Designing an antibody against a tick MADF domain-containing protein

Our target is a MADF domain-containing protein from the Rhipicephalinae, a group of ticks. The site is mostly helical and joins two stretches of the chain: an acidic one near the amino terminus, and a later one where polar residues border a hydrophobic patch.

Here is the target: MDVEAFLEEVRLYPFLYDKTLPNYKDKEEKMNRWDLIGVLFGLTGMQAMLKFKNVRDRWMKIVSGVESSTRSGAPGNAGKIKWPLFAIIDNILRRTPHYAEK

And here is our starting antibody Fv: VH: QVQLEQSGAEVKKPGSSVKVSCKASGPNAKRYFTSWVRQAPGQGLEWMGRIHPLSGTTNYAQKFQGRVTFTADKSTATSYMELRSLKSEDTAVYYCARADSDITPISFEVWGLGTTVTVSS VL: DIVMTQSPLSLPVIPGEPASISCRSSQSLLYGNKYNLLDWYLQKPGQSPQLLIYLASNRASGVPDRFSGSGSGTDFTLTISRVEAEDVGVYYCLQSLQAFEYTFGGGTKLEIK

Heavy-chain residues carry the prefix H:, light-chain residues L:, and target residues no prefix; numbering is sequential along each chain. All the structures and outcomes we discuss are computed predictions, not measurements. Each mutant is built on the best design so far, which we call the parent.

1. We begin in CDR-H2 with H:L54M, where the leucine rests against E8. The swap likely leaves complex formation about unaffected, so we keep the parent. Methionine meets E8 too, and although H:F33 loses touch with A5, one nonpolar side chain seems to stand in for the other.

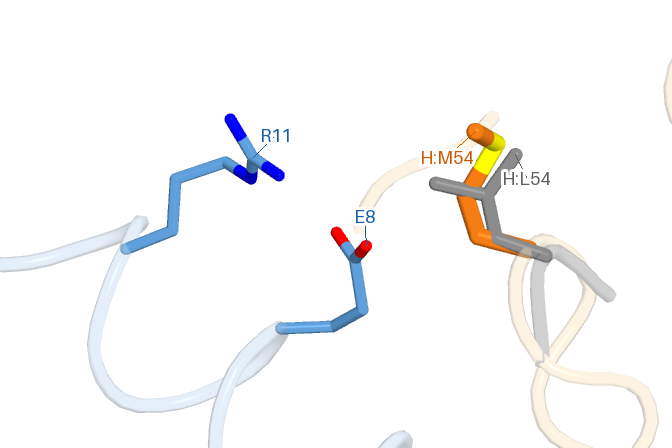
H:L54M, with the old side chain gray, the new one orange, and target residues E8 and R11 blue. Only one of the repeated predictions is pictured each time, with dashes for its possible hydrogen bonds; some don't hold up in repeat predictions, and the text doesn't count them.

2. Next comes H:R31E + H:I103V + H:T104Q. The arginine touches L12 and hydrogen-bonds to the backbone of R11, despite their like charges. The isoleucine's backbone bonds to R33, which the threonine only grazes. Note that this mutant is expected to weaken the complex. Glutamate keeps L12, but the bonds to R11 and R33 disappear, which may explain the cost.

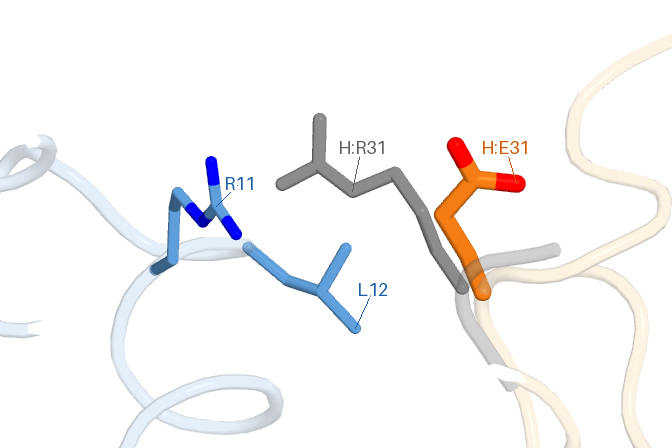
H:R31E beside target residues R11 and L12.

3. Now take H:R50Q + H:D102T + L:Y35M. The arginine bonds to the backbone of L40, while the aspartate touches Y13 and bonds through its own backbone to R33. The tyrosine lies across N32, D35 and L36, hydrogen-bonding to N32. These swaps leave the predicted hold far looser than the parent's. No reliable binding arrangement emerges, and we cannot apportion the blame.

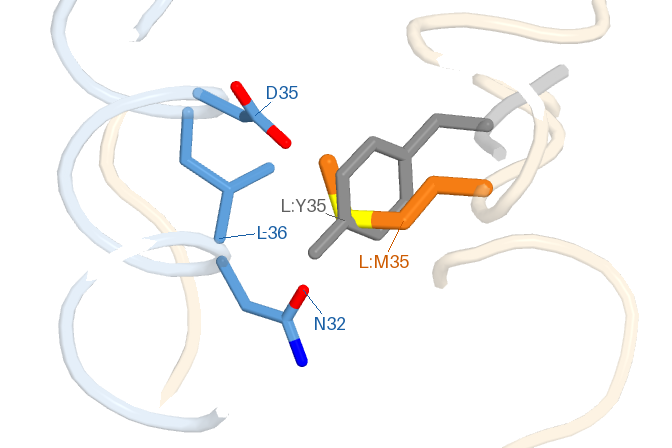
L:Y35M with target residues N32, D35 and L36.

4. In H:F33P + H:D102N, that same aspartate changes along with a CDR-H1 phenylalanine that contacts A5, L40 and F41. The pair likely disfavors complex formation severely. The antibody cannot be placed with confidence; perhaps proline, which removes the aromatic ring and constrains the backbone, disturbs the hydrophobic contact.

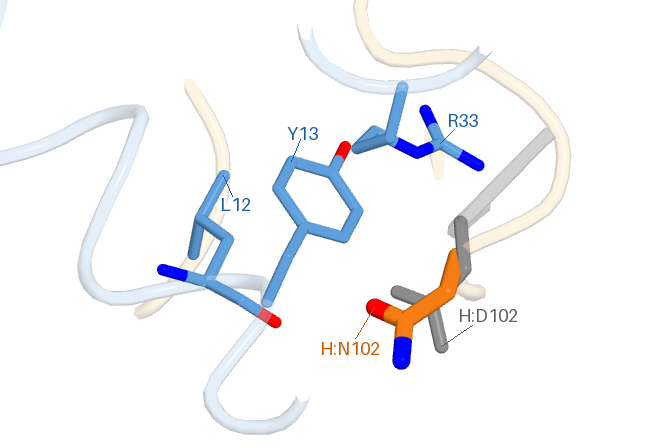
H:D102N near target residues L12, Y13 and R33.

5. H:T57A trims a CDR-H2 threonine that sits against D2 and A5. This swap is expected to strengthen the complex, and the mutant becomes our parent. Alanine keeps only D2. A smaller residue may fit more easily here, but the contacts alone don't explain the gain.

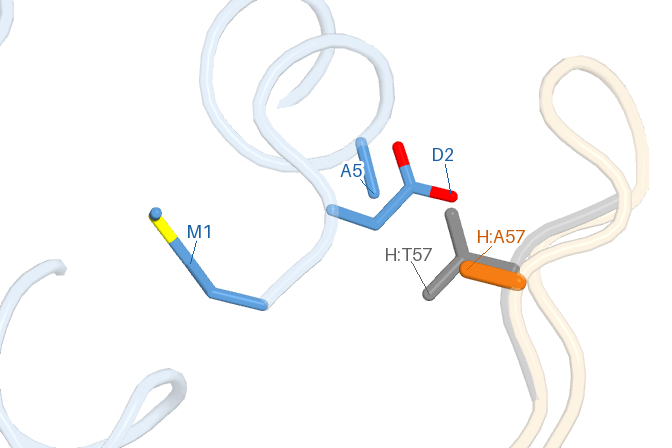
H:T57A beside target residues M1, D2 and A5.

6. What about H:R50Y? This CDR-H2 arginine leans on L40 and hydrogen-bonds to its backbone. The swap leaves the modelled hold far looser, with no dependable placement of the antibody. Arginine's long reach and hydrogen-bond donors may be hard to replace, which would also fit the glutamine in mutant 3.

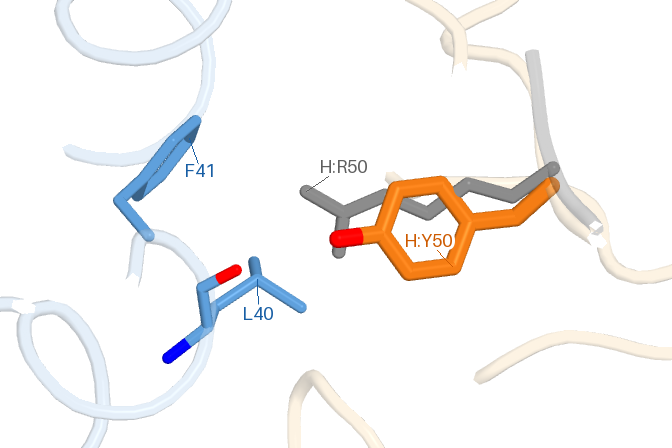
H:R50Y laid onto the parent's pose, with target residues L40 and F41.

7. Over in CDR-L1, L:Y31L replaces a tyrosine that touches D35 and V39 and bonds to the backbones of D35 and L43. It likely makes little difference to complex formation, and the parent stays. Leucine retains just the V39 contact, suggesting that those hydrogen bonds bring little net benefit.

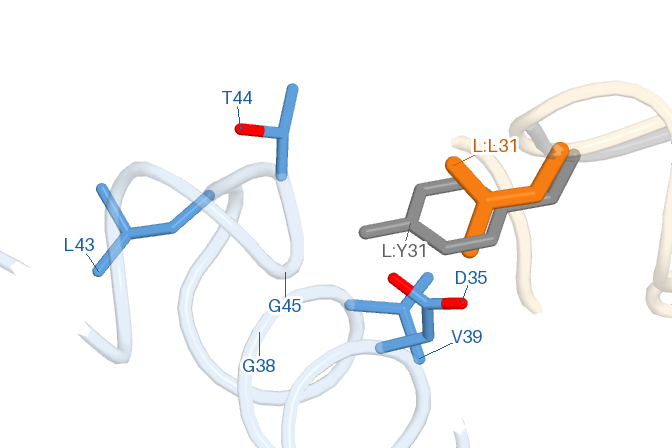
L:Y31L among target residues D35, V39, L43 and G45.

8. Consider H:F33L + H:D102S. The phenylalanine meets A5, L40 and F41, while the aspartate, in this parent, only brushes R33. Note that the complex is expected to stay about as strong, so neither swap is adopted. Leucine keeps L40, serine has no steady partner, and H:R50 stops leaning on L40. Apparently a sizeable aliphatic residue can serve at H:33, at least in this pairing.

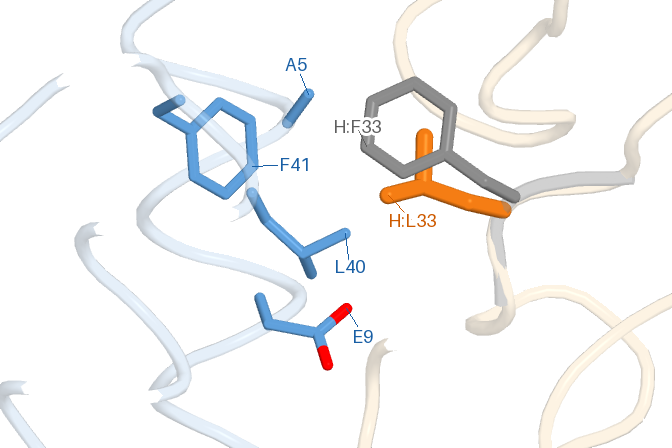
H:F33L with target residues A5, E9, L40 and F41.

9. Now we have H:R31H + H:S101D + L:S96E. Here the arginine forms a salt bridge with E8 and lies against R11 and L12; the serines just graze Y13 and V39, respectively. The predicted hold comes out far looser. We have no trustworthy structure to inspect, but adding negative charge near an acidic site is a plausible cause.

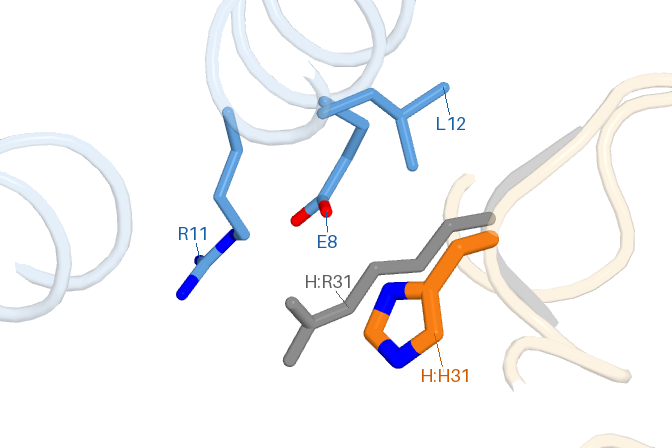
H:R31H laid onto the parent's pose, with target residues E8, R11 and L12.

10. H:F33L + H:A57Y + L:Y102A changes the phenylalanine facing A5, L40 and F41, the alanine against D2, and a CDR-L3 tyrosine that scarcely reaches L40. It likely disfavors complex formation strongly, and no convincing arrangement is found. Since mutant 8 tolerates H:F33L, we might suspect crowding at H:57 or lost loop support at L:102.

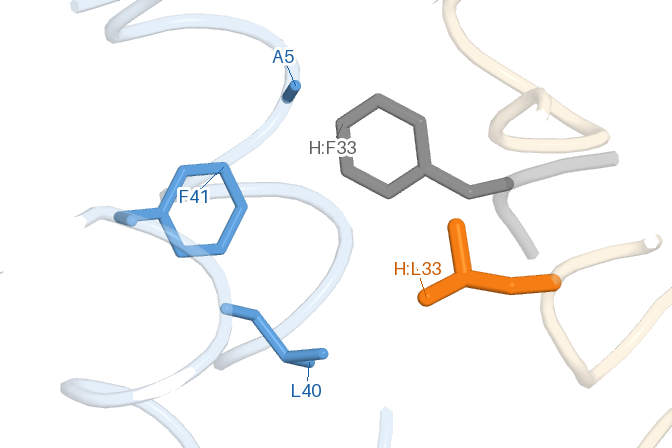
H:F33L facing target residues A5, L40 and F41.

11. In H:L54N + L:Y35L, we replace the leucine against E8 and the tyrosine that spans N32, D35 and L36. The pair is expected to weaken the complex. Asparagine gains a hydrogen bond to E8, but the new leucine loses N32 and hardly reaches D35 or L36, while L:Y31 loses its bond to D35. The lost ring contacts may outweigh the new bond.

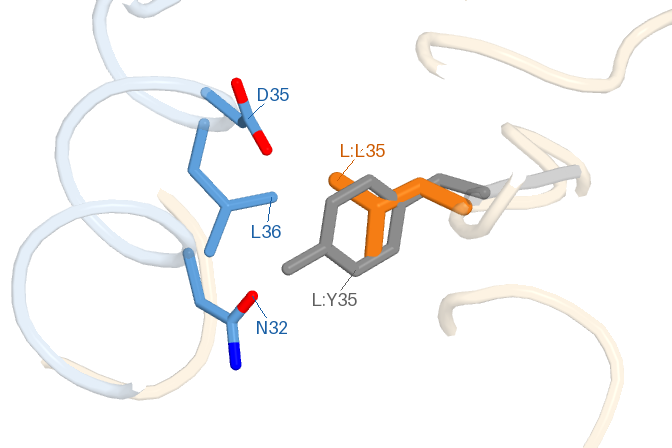
L:Y35L beside target residues N32, D35 and L36.

12. H:F33V changes only the phenylalanine that meets A5, L40 and F41. It leaves the computed hold far looser than the parent's, and the antibody's position uncertain. Valine is shorter than leucine and branches next to the backbone, so it may fail to reach the hydrophobic patch.

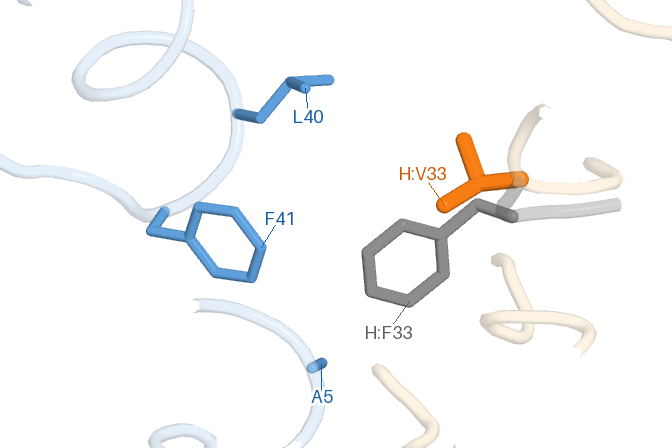
H:F33V with target residues A5, L40 and F41.

13. Take H:R31S + L:Y35F. The arginine pairs with E8 and touches L12, but sits close to the positive R11; the tyrosine covers N32, D35 and L36 and bonds to N32. This combination likely favors complex formation, and we carry both swaps forward. Serine keeps L12, and phenylalanine keeps the ring contacts without the hydrogen bond. Elsewhere, H:F33 eases away from A5 and L40, and H:R50 no longer leans on L40. Relief of charge repulsion may help, as may burying a less polar ring, but neither swap is isolated.

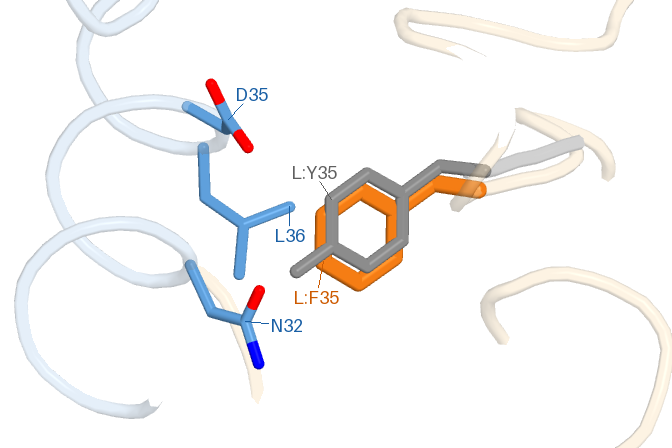
L:Y35F near target residues N32, D35 and L36.

14. H:I103A + L:F35L + L:F100T replaces an isoleucine that now merely grazes R33, the ring over N32, D35 and L36, and a CDR-L3 ring against F41. Note that this mutant is expected to weaken the complex greatly. Alanine and leucine make only glancing contact, and threonine makes nothing lasting. H:H52 gains a bond to E9, which probably cannot offset losing both aromatic surfaces.

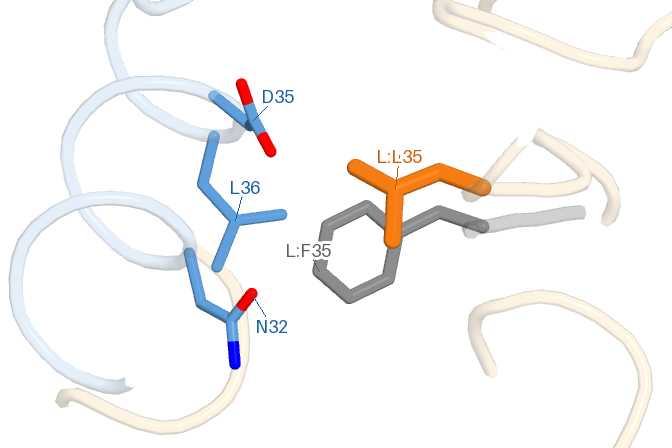
L:F35L with target residues N32, D35 and L36.

15. Here is H:L54N alone, again replacing the leucine against E8. It leaves the predicted hold much as it was, and we keep the parent. Asparagine bonds to E8 and H:H52 to E9, perhaps only repaying the cost of shedding water. Although the parent differs, this points to L:Y35L as the likelier liability in mutant 11.

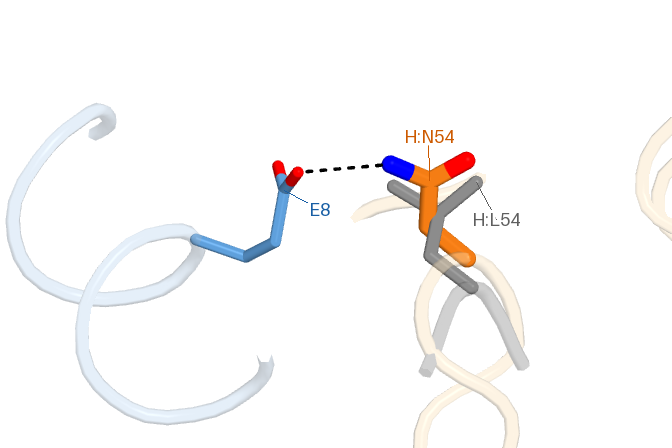
H:L54N beside target residue E8.

16. Now consider H:S101K + L:Y31L + L:Q98N. The CDR-H3 serine brushes Y13, the tyrosine touches D35 and V39 and bonds to the D35 and L43 backbones, and the glutamine has no regular partner. Together the swaps likely favor complex formation, giving us a new parent. Lysine lies against Y13, leucine only skims D35 and V39, and asparagine stays unengaged. In CDR-H1, H:N28 reaches L12, H:S31 bonds to E8 and H:Y32 meets E9, while elsewhere H:S55 loses A5 and L:F35 loses D35. A long, positive side chain may suit this acidic neighborhood, though we cannot credit lysine alone.

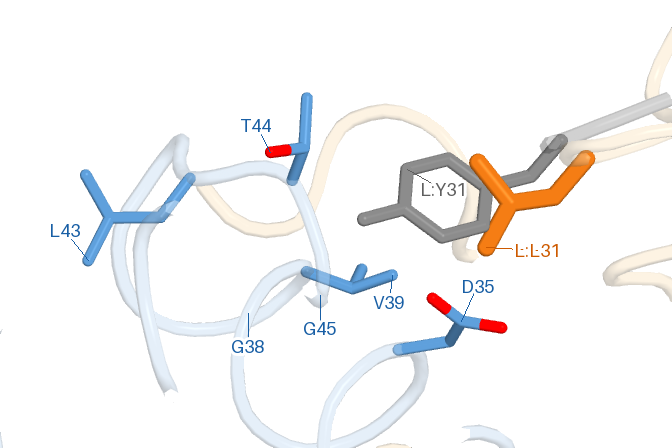
L:Y31L with target residues D35, V39, L43 and G45.

That mutant is our best overall, and is predicted to bind far better than the start, with a confidently modelled interface. It carries H:R31S + H:T57A + H:S101K + L:Y31L + L:Y35F + L:Q98N.

Here is its sequence: VH: QVQLEQSGAEVKKPGSSVKVSCKASGPNAKSYFTSWVRQAPGQGLEWMGRIHPLSGATNYAQKFQGRVTFTADKSTATSYMELRSLKSEDTAVYYCARADKDITPISFEVWGLGTTVTVSS VL: DIVMTQSPLSLPVIPGEPASISCRSSQSLLLGNKFNLLDWYLQKPGQSPQLLIYLASNRASGVPDRFSGSGSGTDFTLTISRVEAEDVGVYYCLQSLNAFEYTFGGGTKLEIK

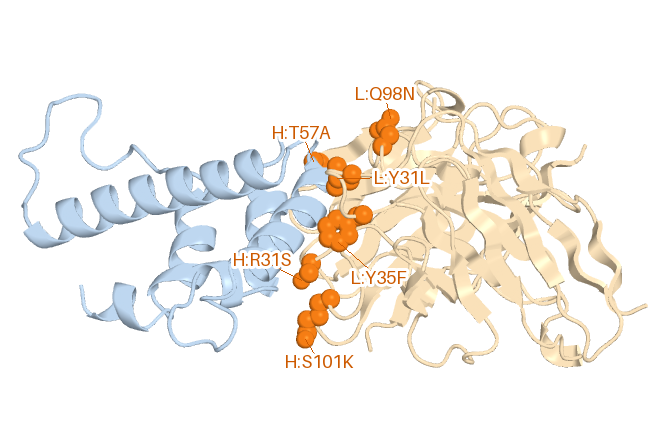
The final complex, with the target pale blue, the binder pale orange, and side chains that differ from the start as orange spheres.

So what does this target want? The predictions favor nonpolar cover over L36, V39, L40 and F41, supplied by H:F33, H:P105, H:I106, L:L37, L:L55, L:A99 and L:F100. They favor a large hydrophobic residue at H:33, arginine at H:50 to reach the L40 backbone, and an aromatic ring at L:35, where the hydroxyl seems dispensable. Toward the acidic stretch, they favor alanine at H:57 and, within the combinations tried, serine at H:31 and lysine at H:101. Positions H:54 and L:31 look forgiving.

The predictions argue against valine at H:33 and tyrosine at H:50. More tentatively, since these swaps come in groups, they discourage stripping the rings from L:35 and L:100, or adding acidic side chains to a binder that faces so many already.